# A nanobody interface with LolD

The starting design is a 125-residue nanobody that sits against helices and neighbouring loops of LolD, a lipoprotein-releasing system ATP-binding protein from Chloroflexota.

Target sequence: MAELLVQIEDVSKEYIAGAVRVIALQEISLTVERGEFLAIVGPSGSGKTTLLNLIGALDRPTRGRVVVDGIDLGALRGDRLADFRRERIGFVFQLFHLVPDLTALENVMLPLIPYRRQLKFNLEQRARALLEAVGLGNRMRHLPGQLSGGEQQRVAIARALIGNPRLLLADEPTGNLDSQTGKEIVELLRRLNREQGLTVIVTTHNPEIVAWSDRVVRLRDGRIVTA

Starting nanobody: EVQLVESGGGLVQPGGSLTLSCAASGFDFSSSTMAWYRQAPGKKRELVAGINSEGDALYMDSVKGRFTISRDNAKNSVYLQMNSLRAEDTAVYYCATAIPVDDDSGDEDDYEILWGQGTLVTVSS

Backbone model:
Amino acid sequence: MAELLVQIEDVSKEYIAGAVRVIALQEISLTVERGEFLAIVGPSGSGKTTLLNLIGALDRPTRGRVVVDGIDLGALRGDRLADFRRERIGFVFQLFHLVPDLTALENVMLPLIPYRRQLKFNLEQRARALLEAVGLGNRMRHLPGQLSGGEQQRVAIARALIGNPRLLLADEPTGNLDSQTGKEIVELLRRLNREQGLTVIVTTHNPEIVAWSDRVVRLRDGRIVTA
Amino acid sequence: EVQLVESGGGLVQPGGSLTLSCAASGFDFSSSTMAWYRQAPGKKRELVAGINSEGDALYMDSVKGRFTISRDNAKNSVYLQMNSLRAEDTAVYYCATAIPVDDDSGDEDDYEILWGQGTLVTVSS
Repeated sequence: MAELLVQIEDVSKEYIAGAVRVIALQEISLTVERGEFLAIVGPSGSGKTTLLNLIGALDRPTRGRVVVDGIDLGALRGDRLADFRRERIGFVFQLFHLVPDLTALENVMLPLIPYRRQLKFNLEQRARALLEAVGLGNRMRHLPGQLSGGEQQRVAIARALIGNPRLLLADEPTGNLDSQTGKEIVELLRRLNREQGLTVIVTTHNPEIVAWSDRVVRLRDGRIVTA
Repeated sequence: EVQLVESGGGLVQPGGSLTLSCAASGFDFSSSTMAWYRQAPGKKRELVAGINSEGDALYMDSVKGRFTISRDNAKNSVYLQMNSLRAEDTAVYYCATAIPVDDDSGDEDDYEILWGQGTLVTVSS
């Protein structure tokens, strides 16, 4: 059998907003193989970001089970859940979320700075290598305000990889970029997947990502839609 | 009706060459992103090569340097030139594109993959 990295078992997610119950996901079951490049598509409000947040341990399901890298996320709490996110999962967001007063290098290091004394590697050296790998070797000292949107997304990707995760979760990674710059980010994500065996799950409206994914899963009204 | 029709498959000896063609109809081909996938017996379907509307190509490592994807917008066609074929290239080859989903949501940014019927390539001595 293929080795799975992500297993989602009968997951539902509901929110209470005032007097209203909002059902964001209903009975989601999905598996993702190690090394897979998976696109999640669907209209706005279909549950794509909610699903990524559950896989990434940023939120908990109302019902069901999420297993990532062999670990049932429901069995983790507090500091152990935060450790799991830091060690196993990288996140890339549409709006980059870089700290504007920190250089590109400092932004890449940031997720691991509080743990620096415990690391078995030189943090700055790894961050420099990652910035080289994303094509920003000559921009390490620049602040986000001195970087283009595409350069900011490359910094965000390097940051997501600093912990050497097994899983990269990308929420609309090209949604705030022009067509040419978006294409470069797609090629970078596909290269990381291909060359490093990184499992990638991307939510997207970008047809290039869709056409070039290993598999596409479509959401509508919180459910996986079968053809 | 939207269709992708592959052709050009067949039996070829190791080291040989073959050109696959895919004829597209029923959508705006010149603006589309196209791909070739393959599925070997007992294996999952995998991306081989892709080409966007501007002609920029992407290749998987297993075929890079041996296969070339191209498009002819005047003929609504995409091609895969396969050189230096190996036994491991034996598979059913599929043409694919991302096509907008026209459902009741009213949101036309939603996409699915449209597949052709496939054409069999067998590499055998």

Residues are numbered sequentially along each chain, without an antibody numbering scheme. All structures and effects on binding are computed predictions, not measurements.

The binder's three complementarity-determining regions (CDRs) converge on the target helix spanning Pro207 to Trp212. CDR2 also reaches target Lys183 and Arg190, while CDR3 extends to the target loop containing Gly42 and Pro43.

## CDR3 and the helix around target Ala211

The mutant Ile113Lys is a much better predicted binder than the starting design. In CDR3, isoleucine rests against target Val210 and Val216. Lysine keeps the Val216 contact, touches target Ala211, and hydrogen bonds to the target backbone at Val210, Ala211 and Ser213. Carbonyl oxygens at the end of a helix often lack partners, which probably makes this a good site for an amino group on a long side chain. This mutant becomes the running best.

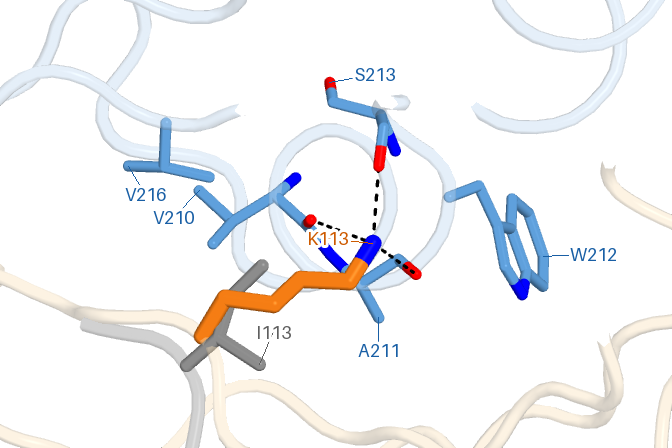
Ile113Lys beside target Val210, Ala211, Ser213 and Val216, with the old side chain gray, the new one orange and target residues blue. Dashes in these pictures mark polar contacts in a single prediction; the discussion ignores those that don't recur across predictions.

With Ala35Tyr + Asn52His + Tyr111Ile, predicted binding is greatly reduced. Beforehand, binder Ala35 grazes target Ala211 and Trp212, Asn52 hydrogen bonds to target Glu208, and Tyr111 lies against target Pro207 and Val210. The mutant cannot be placed reliably on the target. Crowding by the tyrosine at position 35 is plausible, but no single mutation can be blamed.

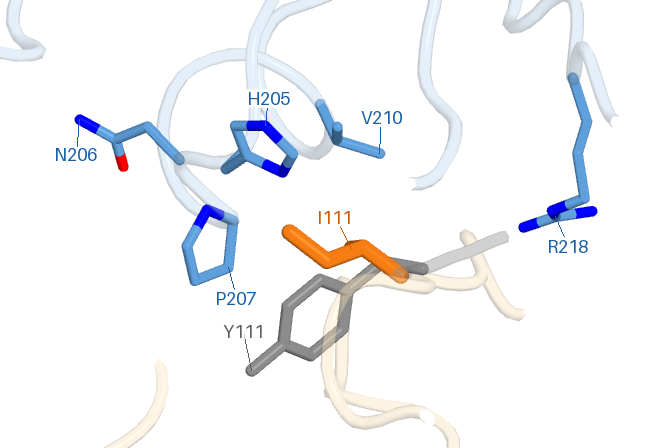
Tyr111Ile near target His205, Pro207 and Val210.

Glu108Ile is predicted to boost binding and is carried forward. Neither side chain at this CDR3 position makes a lasting contact with the target, so the contacts do not explain the gain.

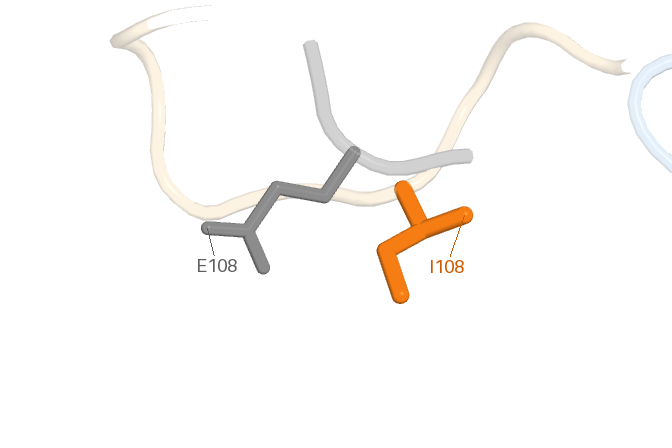
Glu108Ile, with no target residue close enough to draw.

## CDR1 and CDR3 around target Pro207

Thr33Lys gives a much poorer predicted binder than the running best. This CDR1 threonine nestles against target Glu208, Ala211 and Trp212, whereas lysine retains only Glu208 and forms no salt bridge with it. A compact side chain seems to fit the helix face better than a long, charged one.

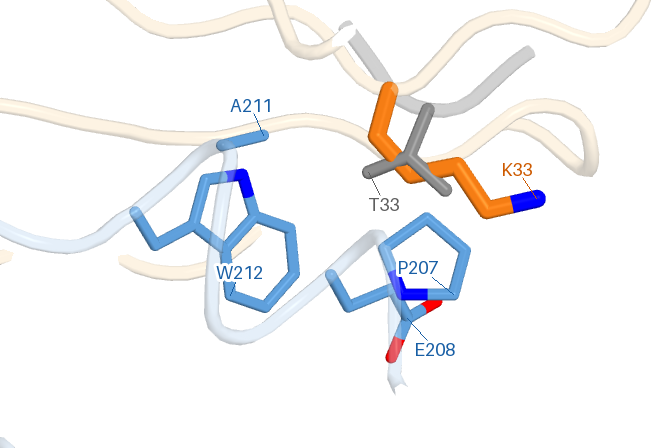
Thr33Lys beside target Pro207, Glu208, Ala211 and Trp212.

For Thr33Pro + Asp109Glu + Tyr111Phe, predicted binding is improved, and all three mutations join the running best. Pro33 exchanges contact with target Trp212 for Pro207 while keeping Glu208 and Ala211. Glu109 preserves aspartate's contacts with target Pro43 and His205 and adds a hydrogen bond to the backbone of target Ser44, perhaps through its longer reach. Phe111 covers target Pro207 and Val210 as tyrosine does. Elsewhere, binder Ala57 gains a backbone hydrogen bond to target Lys183, and binder Lys64 a salt bridge to target Glu187. The credit belongs to the combination.

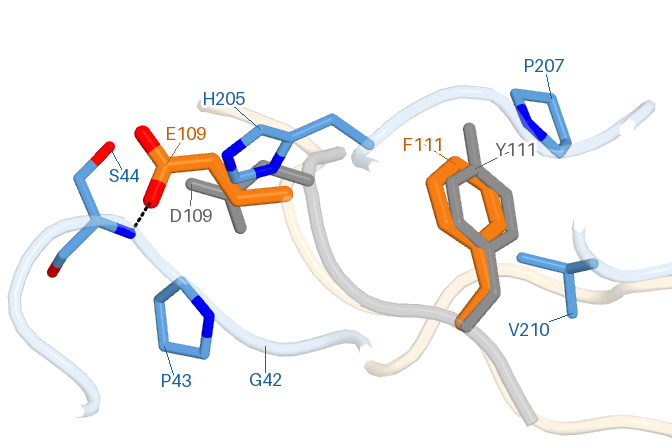
Asp109Glu and Tyr111Phe with target Pro43, Ser44, His205, Pro207 and Val210.

## CDR2 and the helix-facing side chains

Asn52His is predicted to diminish binding. In the running best, this CDR2 asparagine lies against target Glu208 and Trp212. Histidine keeps both, reaches target Lys183, and hydrogen bonds to target Glu187 and Glu208. However, binder Leu47 loses target Trp212, Met60 loses target Arg190, and the Ala57 hydrogen bond disappears. The ring may gain its own contacts by displacing its neighbours.

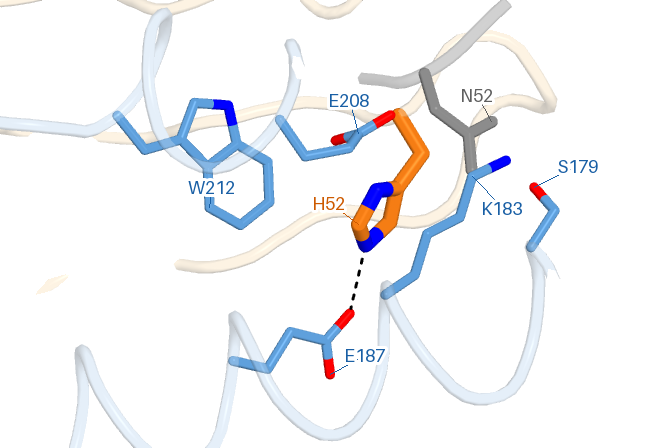
Asn52His among target Lys183, Glu187, Glu208 and Trp212.

Met34Leu + Asp110Thr + Phe111Met is a much poorer predicted binder. Position 34 keeps its backbone hydrogen bond to target Trp212, and Met111 still meets target Pro207 and Val210. Thr110, however, only brushes target Gly42 and Pro43, where aspartate sits closely, and lacks aspartate's salt bridge to target Arg218. The lost charge is a likely contributor, although it is not tested alone.

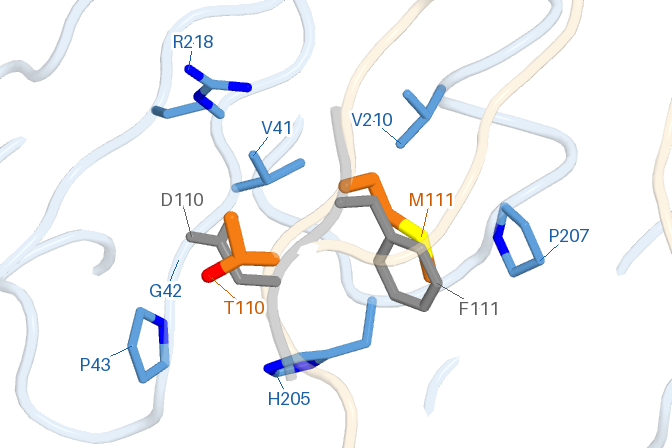
Asp110Thr and Phe111Met near target Gly42, Pro43, Pro207, Val210 and Arg218.

Ala98Trp sharply reduces predicted binding. The methyl group of this CDR3 alanine tucks against target Pro207, Val210 and Ala211, and with tryptophan no dependable arrangement of the complex emerges. There is probably no room for an indole ring so close to the helix.

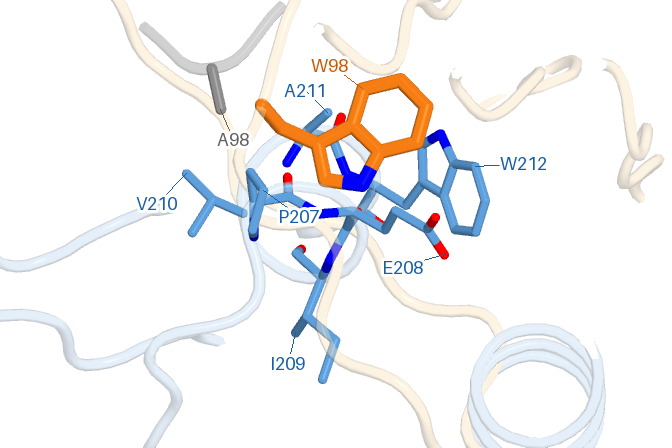
Ala98Trp laid onto the earlier design's pose, beside target Pro207 through Trp212.

## CDR2, CDR3 and the loops flanking the helix

Glu54Tyr + Glu109Thr + Lys113Ile is predicted to diminish binding greatly. Tyr54 hydrogen bonds to target Ser179, which glutamate scarcely reaches. Thr109 keeps target Pro43 but loses Ser44 and His205, and Ile113 cannot make lysine's hydrogen bonds to the helix end. The CDR3 losses appear to outweigh any gain in CDR2.

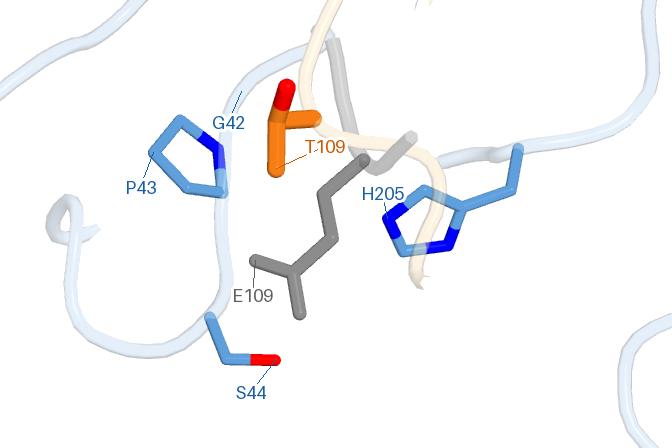
Glu109Thr beside target Gly42, Pro43, Ser44 and His205.

With Leu58Tyr + Glu112Asn + Lys113Leu, predicted binding falls steeply. Tyr58 trades target Val186 for Arg190, and position 112 stays at the fringe of the interface. Leu113 still touches target Ala211 and Val216 but gives up the hydrogen bonds to the backbone. That loss may matter, although this mutant cannot separate it from the other changes.

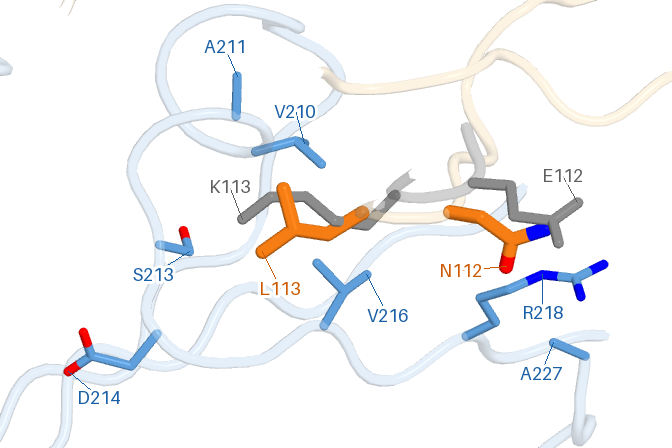
Glu112Asn and Lys113Leu with target Ala211, Val216, Arg218 and Ala227.

Glu109Tyr is a poorer predicted binder. Tyrosine still lies against target Pro43 and His205, and its backbone hydrogen bonds to that of target Gly42, but the bonds to target Ser44 and His205 are gone. A flexible carboxylate probably suits this loop's backbone better than an aromatic ring does.

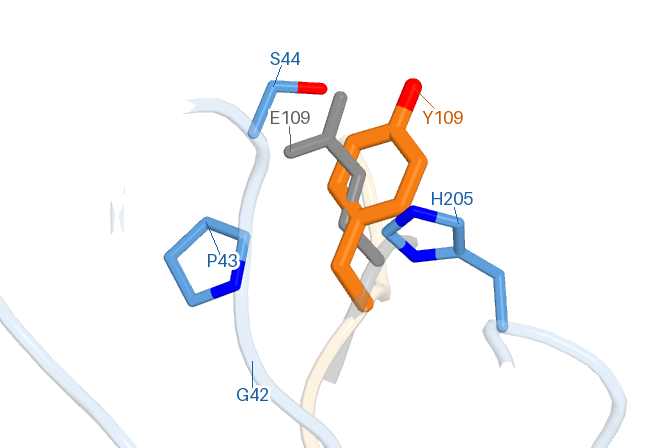
Glu109Tyr beside target Gly42, Pro43, Ser44 and His205.

Asn52Phe greatly reduces predicted binding. Like histidine, phenylalanine adds target Lys183 to the Glu208 and Trp212 contacts, while binder Leu47, Ala57 and Met60 suffer the same losses. Both rings seem too bulky, and phenylalanine's lack of compensating hydrogen bonds may explain its larger penalty.

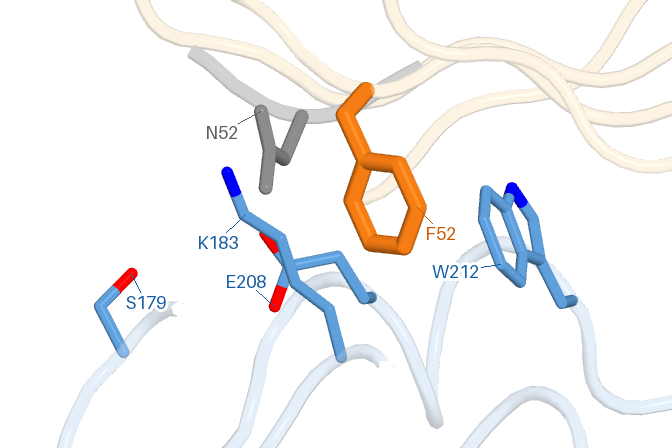
Asn52Phe among target Ser179, Lys183, Glu208 and Trp212.

Lys113Val yields a much poorer predicted binder. Of lysine's partners, valine retains only target Val216, and binder Glu109 also loses its backbone hydrogen bond to target His205. A short, nonpolar side chain apparently leaves the helix end unengaged.

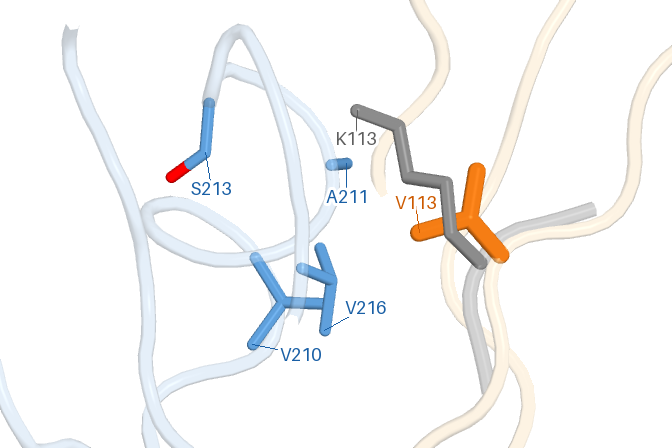
Lys113Val beside target Val210, Ala211, Ser213 and Val216.

Lys113Ile, which restores the starting residue, is predicted to diminish binding. Isoleucine contacts target Val210 as well as Val216, which may be why it costs less than valine. It still lacks lysine's hydrogen bonds, supporting the inference that this position benefits from a donor.

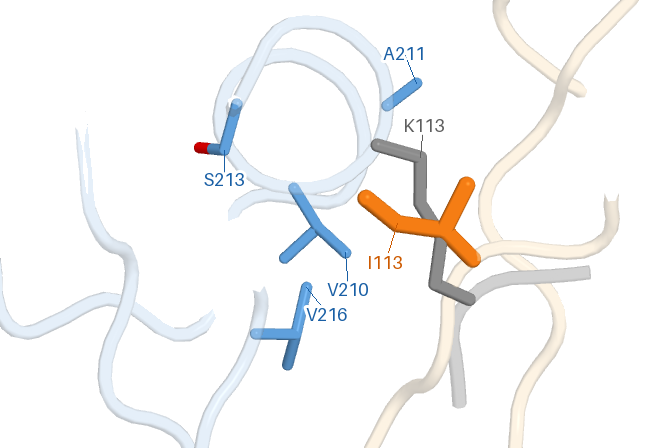
Lys113Ile beside target Val210, Ala211, Ser213 and Val216.

## The interface as a whole

The best design overall carries Thr33Pro + Glu108Ile + Asp109Glu + Tyr111Phe + Ile113Lys. It is a much better predicted binder than the start, and its interface is modelled with confidence.

Final nanobody: EVQLVESGGGLVQPGGSLTLSCAASGFDFSSSPMAWYRQAPGKKRELVAGINSEGDALYMDSVKGRFTISRDNAKNSVYLQMNSLRAEDTAVYYCATAIPVDDDSGDIEDFEKLWGQGTLVTVSS

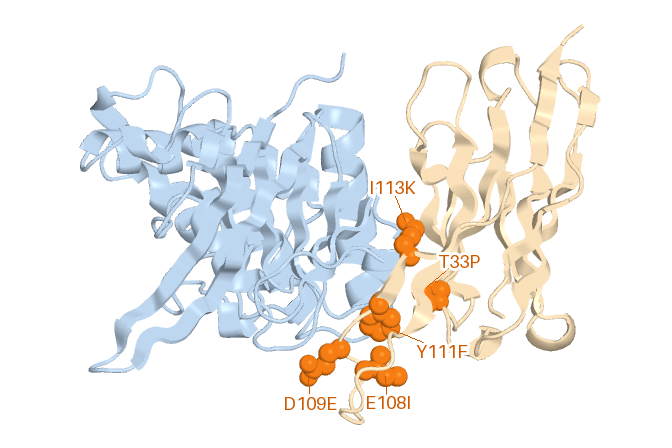
The final complex, with the target pale blue, the binder pale orange and side chains that differ from the start as orange spheres.

The predictions favor a binder that fits closely around the target helix from Pro207 to Trp212 and hydrogen bonds to the nearby backbone. The clearest preference is for lysine at binder position 113, facing the helix end. Along the helix, they favor compact side chains: alanine at 98, asparagine at 52, and proline or threonine at 33. Glutamate at 109 suits the target loop around Ser44. Binder Asp110, paired with target Arg218, and an aromatic residue at 111 have support only from combined mutations, while the predicted benefit of Ile108 remains unexplained.

The substitutions to avoid in the binder are rings at 52, 98 and 109, lysine at 33, and aliphatic residues at 113. Added contacts at one position can come at the expense of the fit around it.